Student: The site on this DUF3990 domain-containing protein from Bacteroidales mixes charged side chains with exposed nonpolar ones. How does a minibinder cover the greasy parts without stranding polar groups away from water?

The target sequence is: MILYHGTNVDFSEVDLKKSKQNKDFGQGFYLSREYAQAMDMAKTKVEQMETGVPVVLSYEVDDELMNELKVLRFDDYSEDWAKFILLNRNNDTCFPAHDYDVVIGPIADDRVGVQLWKYETRTIDLPTLVHNLRHMKGITFQYYFGTERAIKLLKRI

The starting binder is: DEFDSRRRAYVESLAEQFEEPIREASERFRDDDGEDDEENEERIREAVEDFMEYMYDWWDNRVGDEQ

Modelled complex:
Amino acid sequence: MILYHGTNVDFSEVDLKKSKQNKDFGQGFYLSREYAQAMDMAKTKVEQMETGVPVVLSYEVDDELMNELKVLRFDDYSEDWAKFILLNRNNDTCFPAHDYDVVIGPIADDRVGVQLWKYETRTIDLPTLVHNLRHMKGITFQYYFGTERAIKLLKRI
Amino acid sequence: DEFDSRRRAYVESLAEQFEEPIREASERFRDDDGEDDEENEERIREAVEDFMEYMYDWWDNRVGDEQ
């Protein structure tokens, strides 16, 4: 399959230590199946960093080799997905909250963030959170590559 | 700078959407001892500020990586 990464700098090597600790699936390299989604991320990154230009990097990965790693897959918003997102985003340690090589699942964008805030402030419960998320439009997916052996499967094209 | 201004304007727009629900909840759970209007308004202001900080953090974490 082909995966895309939107950024503000063309780089030759992936460096997992350049990722923040408190991301949706943890510190790692995040990619998209959708070129347009990666381009939107690149534009936002240029706006945030105030340097560089929008760049979309393309990678090829062998599905069979990827599936031989430790892979976690969420096909939709779910209670397990919500707990996993919050586990990683609330991880105050310098250690990973999990040991998966690859995680595939919904992106927690700002609209999702509002619902998660309602859940964390006890305005809604977990079943209500999932119900609300599943009635939103525009679910988008991300591929997380969190380990060196996972990164070695990404071939720049 | 223009980037911070756009981020602030976006988050403030979200906070305005949630001010009324926060206010309604605050009034519903007001103490029976007659918490005065100033105390209730301060609680609402603090809750809106906490929401804004939460969403600032959410936005930064989406695209804030060096790569």

Tutor: It starts with two helices and a tail lying against the target. All structures and binding outcomes here come from computation, not measurement. Each round edits the parent sequence, meaning the best binder so far.

Student: What does Y54F do, in the second helix?

Tutor: Predicted binding is about unchanged. Binder Tyr54 rests against target Trp117 and hydrogen-bonds to target Glu120. Phenylalanine keeps the ring contact but lacks the hydroxyl for that bond, and a salt bridge from binder Arg6 to target Glu47 also goes. The hydroxyl seems to add little. The parent sequence stays.

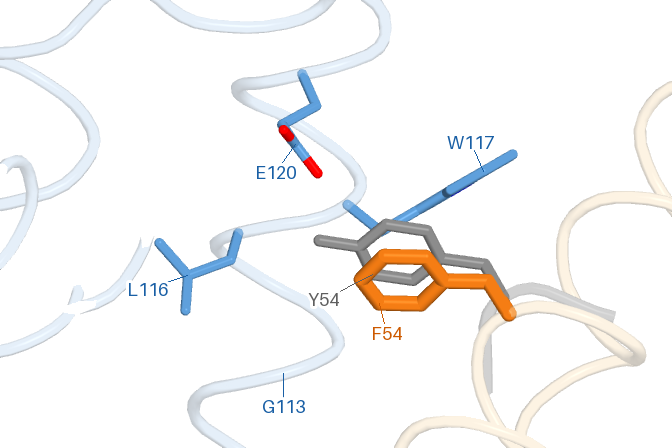
Y54F beside target Trp117 and Glu120, with the old side chain gray, the new one orange and target residues blue. Only one of the repeated predictions is pictured each time, with dashes for its possible hydrogen bonds; some don't hold up in repeat predictions, and the text doesn't count them.

Student: And Y54R/D65A?

Tutor: That pair is predicted to weaken binding. In the parent sequence, tail residue Asp65 forms a salt bridge with target Lys23 and hydrogen-bonds to target Ser19 and the Lys20 backbone. Alanine cannot supply those side-chain bonds, and arginine removes the ring at 54. The variant has no reliable modelled placement, and either edit could be responsible.

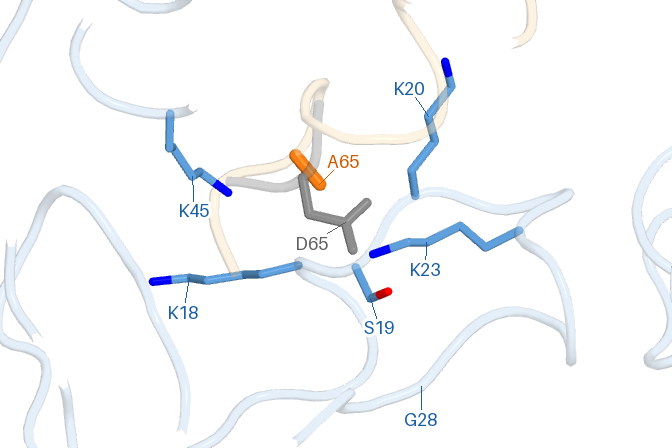
D65A near target Ser19, Lys20 and Lys23.

Student: What about F3Y, early in the first helix?

Tutor: The predicted effect is neutral. Binder Phe3 lies against target Glu47 and Gln48, while tyrosine touches only Gln48. The ring's contact with Glu47 appears dispensable.

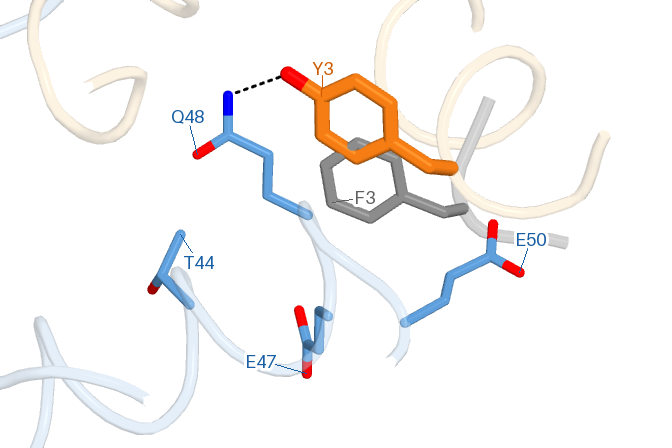
F3Y near target Glu47 and Gln48.

Student: What happens with F3Y/Y54F together?

Tutor: Predicted binding again holds level, so neither edit is kept. Binder Tyr3 now meets target Met49 instead of Glu47 and Gln48. Binder Phe54 lacks the bond to target Glu120 but touches Gly113 and Trp117. Both positions seem to accept either ring.

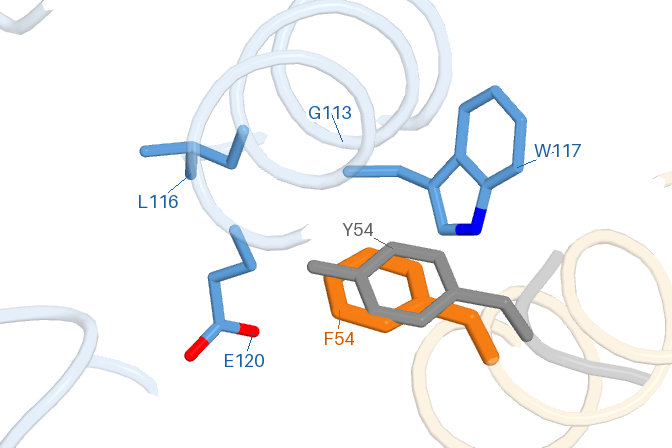
Y54F with target Gly113, Trp117 and Glu120.

Student: How does Y54V/M55Y fare?

Tutor: It is predicted to impair binding. Binder Met55 normally lies across target Asp110, Gly113 and Val114, but this variant cannot be placed with confidence. Valine is short and a poor helix former, while tyrosine is bulkier and more polar than methionine. Either change might disturb the fit.

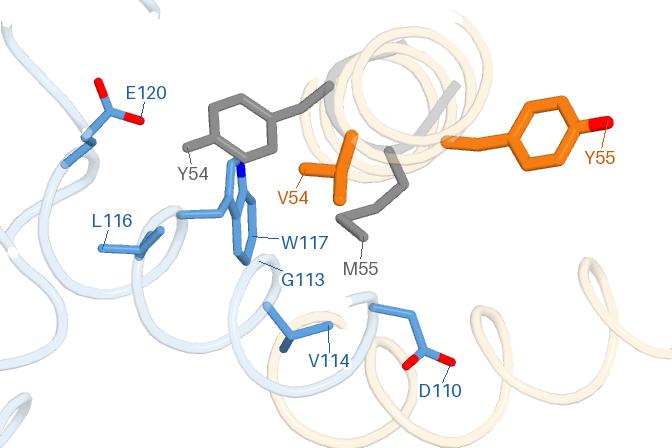
Y54V/M55Y near target Asp110, Gly113, Val114 and Trp117.

Student: And N61I, toward the end of that helix?

Tutor: No real change in binding is predicted. Binder Asn61 hydrogen-bonds to the backbone of target Asn22 and touches Arg89. Isoleucine gives up that bond but contacts target Asn22, Lys23 and Arg89, and its backbone bonds to Lys23. Binder Asp60 gains a salt bridge to target Lys20 as binder Arg6 loses its own to Glu47. These trades may cancel, and the parent sequence stands.

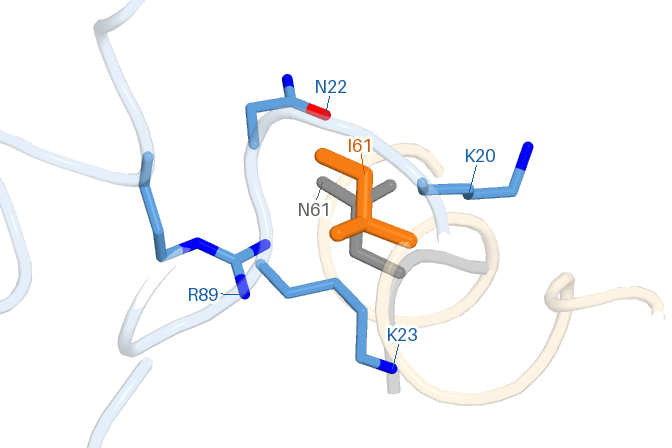
N61I among target Asn22, Lys23 and Arg89.

Student: What comes of M55R/D65E?

Tutor: The predicted effect is negative. There is no dependable bound structure, so the new contacts are unknown. Arginine puts a charge where methionine covers target Gly113 and Val114. Glutamate keeps the charge of binder Asp65 but may overreach its partners around target Ser19 and Lys23. This round cannot separate those possibilities.

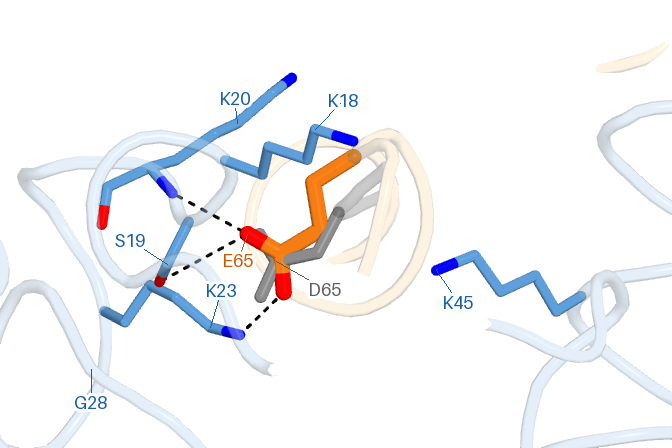
D65E near target Ser19, Lys20 and Lys23.

Student: And M55N alone?

Tutor: It is predicted to weaken binding, and how it would sit is uncertain. Asparagine is shorter and more polar than methionine. Glycine has no side chain, so the surface at target Gly113 and Val114 plausibly needs a nonpolar group with enough reach to cover it.

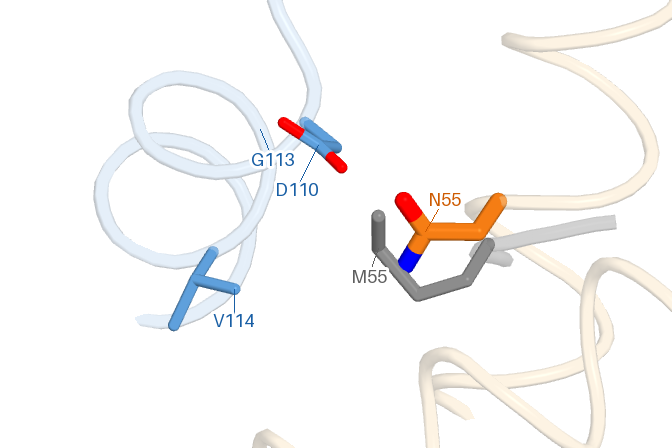
M55N facing target Asp110, Gly113 and Val114.

Student: What does F18Y/R28H do in the first helix?

Tutor: It is predicted to improve binding greatly, and it becomes the parent sequence. Binder Phe18 touches target Val114 and Lys118, whereas Tyr18 keeps only Val114. Binder Arg28 has no steady partner, but His28 lies against target Arg122, perhaps because a mostly neutral ring approaches a positive charge more easily than arginine does.

Binder Ala25 and Phe29 also gain contacts with target Trp117 and Thr121 respectively, and binder Arg6 switches its salt bridge from target Glu47 to Glu50. More of the helix seems engaged, though neither edit can be credited alone.

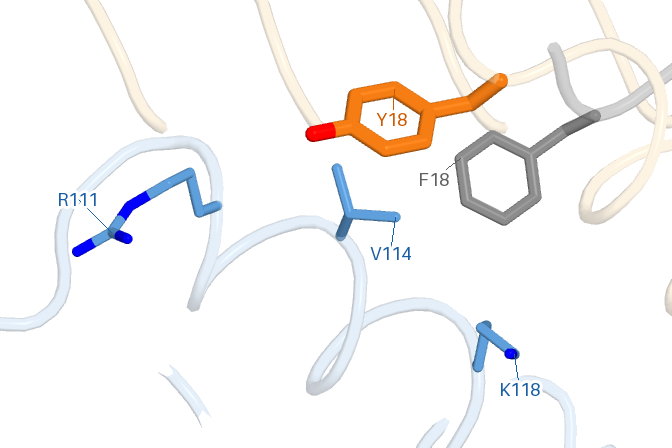
F18Y near target Arg111, Val114 and Lys118.

Student: On that parent sequence, what about M55F?

Tutor: Predicted binding stays about the same, so methionine remains. Phenylalanine keeps target Gly113 and Val114 but not Asp110. Elsewhere, binder Glu24 gains a salt bridge to target Lys118, while binder His28 leaves target Arg122. Taken with M55N, this suggests that nonpolar coverage matters more at 55 than one exact shape.

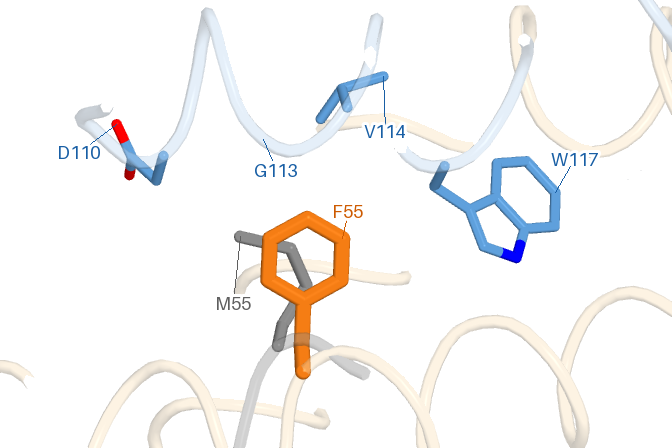
M55F beside target Asp110, Gly113 and Val114.

Student: How about D60M/Q67L?

Tutor: Those edits are predicted to impair binding. Binder position 60 only grazes target Lys20 with either residue. Binder Gln67, however, nestles among target Phe11, Val14, Asp15 and Lys18. It hydrogen-bonds to the backbone of target Glu13 and Asp15, while its own backbone bonds to target His5, Thr7 and Lys45. Leucine retains only the Lys18 contact. Losing the amide probably unseats the tail's end, although D60M may contribute.

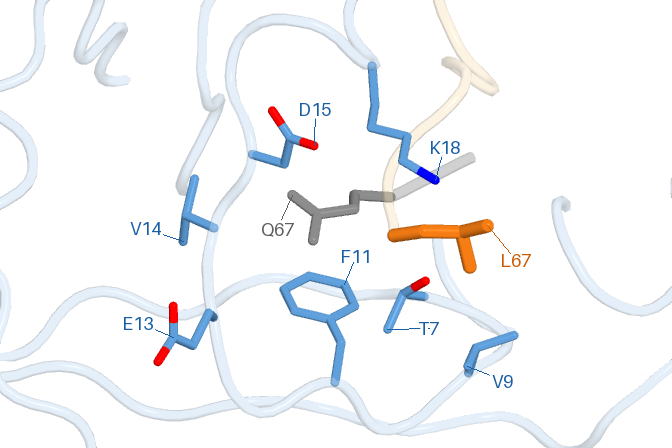
Q67L near target Phe11, Glu13, Val14, Asp15 and Lys18.

Student: And R62M?

Tutor: Its predicted effect is negative. Binder Arg62, ending the second helix, rests on target Met41 and Asp109 and makes a backbone hydrogen bond to Lys23. Methionine merely brushes target Met41 and Asp110, and binder Asn61 loses hold of target Asn22. A long, positive side chain may suit this acidic neighbourhood even without a salt bridge.

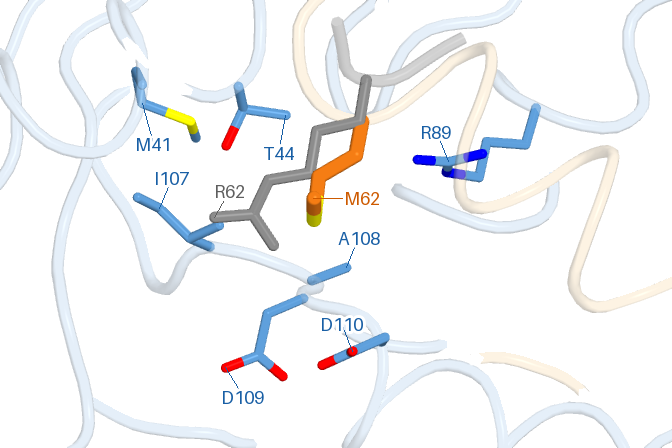
R62M near target Met41, Asp109 and Asp110.

Student: What does F51I do, earlier in that helix?

Tutor: It is predicted to weaken binding severely. Both residues touch target Val114 and Trp117, so the partners alone don't explain the drop. Elsewhere, binder Ile22 loses target Trp117, binder His28 loses target Arg122, and binder Tyr10 loses its hydrogen bond to target Asp110. Perhaps the broad ring supports the first helix's position in a way that a smaller, branched side chain cannot.

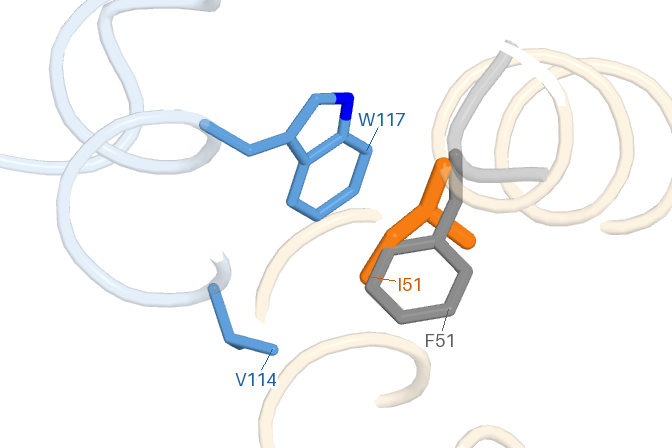
F51I against target Val114 and Trp117.

Student: What about R6L/E66Q, near opposite ends of the binder?

Tutor: The predicted effect is negligible, and neither edit is carried forward. Binder Leu6 gives up arginine's salt bridge to target Glu50 and only skims Glu47 and Glu50. Binder Gln66 keeps glutamate's packing and backbone-to-backbone hydrogen bond with target Lys18. That bond needs no side-chain charge, which may explain the tolerance there.

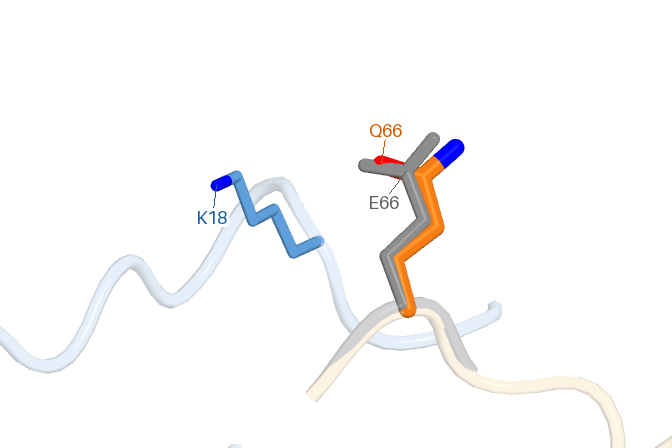
E66Q beside target Lys18.

Student: And A25T/V63L?

Tutor: Together they are predicted to impair binding. Binder Ala25, in the first helix, touches target Trp117 and Thr123; threonine keeps the former and hydrogen-bonds to the latter. In the tail, Leu63 meets target Met41 and Thr44 just as valine does. But binder His28, Phe29 and Asp50 lose their respective contacts with target Arg122, Thr121 and Trp117. Those losses may outweigh the new bond, and either edit could cause them.

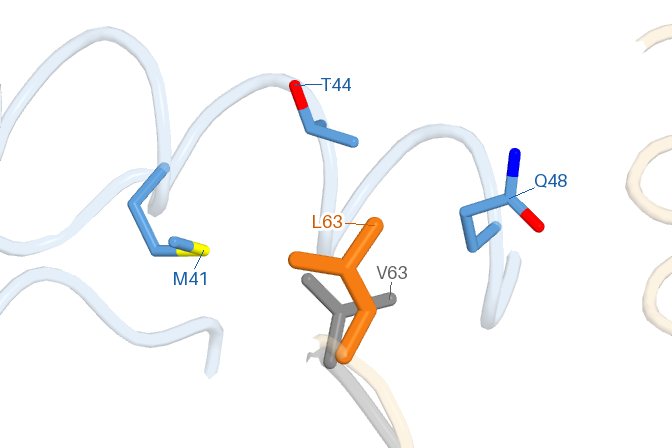
V63L near target Met41, Thr44 and Gln48.

Student: What does A25V do?

Tutor: It is predicted to strengthen binding by a large margin and joins the parent sequence. Valine keeps alanine's contacts with target Trp117 and Thr123 and adds Lys118 and Thr121. Its extra methyl groups plausibly fill a hollow lined by the tryptophan ring and the nonpolar parts of lysine and threonine. Meanwhile, binder Tyr18 gains a hydrogen bond to target Asp110 as binder Tyr10 loses one.

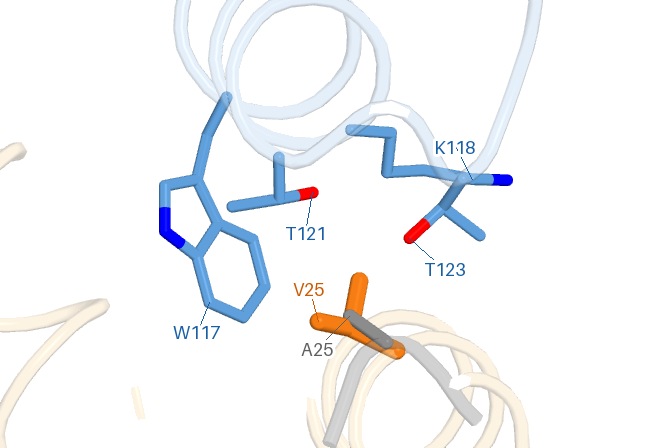
A25V among target Trp117, Lys118, Thr121 and Thr123.

Student: And Y54R by itself?

Tutor: The predicted effect is negative, so tyrosine stays. Here binder Tyr54 lies against target Leu116, Trp117 and Glu120, hydrogen-bonding to the last. Arginine keeps only Trp117, with no salt bridge to Glu120, and binder Met55 loses target Asp110 and Gly113. Since phenylalanine is tolerated in earlier rounds, the aromatic ring is probably what counts.

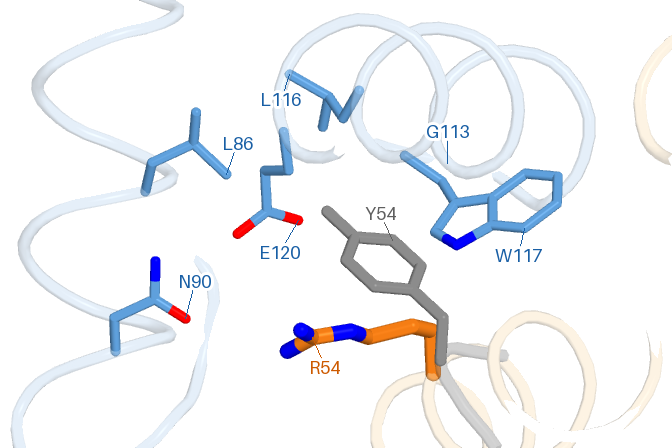
Y54R near target Leu116, Trp117 and Glu120.

Student: Which design is best overall?

Tutor: The one carrying F18Y/A25V/R28H, which has a confidently modelled interface and is predicted to bind far better than the start.

Its sequence is: DEFDSRRRAYVESLAEQYEEPIREVSEHFRDDDGEDDEENEERIREAVEDFMEYMYDWWDNRVGDEQ

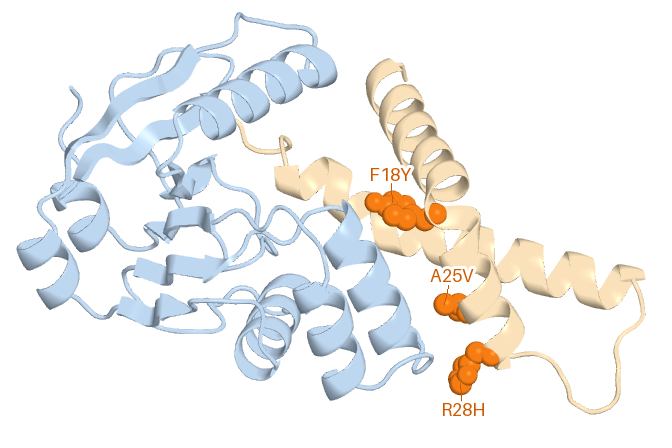
The final complex, with the target pale blue, the binder pale orange and the F18Y/A25V/R28H side chains as orange spheres.

Student: So what does this target want from a binder?

Tutor: The predictions favor close, largely nonpolar coverage of the target from Asp110 to Thr123. On the binder's first helix, that means a compact hydrophobic valine at 25, plus Tyr18 and His28, which are supported only as a pair. On the second, it means aromatic rings at 51 and 54, methionine or phenylalanine at 55, and arginine at 62. Binder Trp58 also contacts the site extensively, though no round tests it.

In the tail, the predictions favor keeping Asp65 and Gln67 for their polar bonds, with the caution that this evidence comes from paired edits. Binder positions 3, 6, 61 and 66 tolerate the edits tried. The clearest things to avoid are isoleucine at 51, arginine at 54, a short polar residue at 55 and methionine at 62.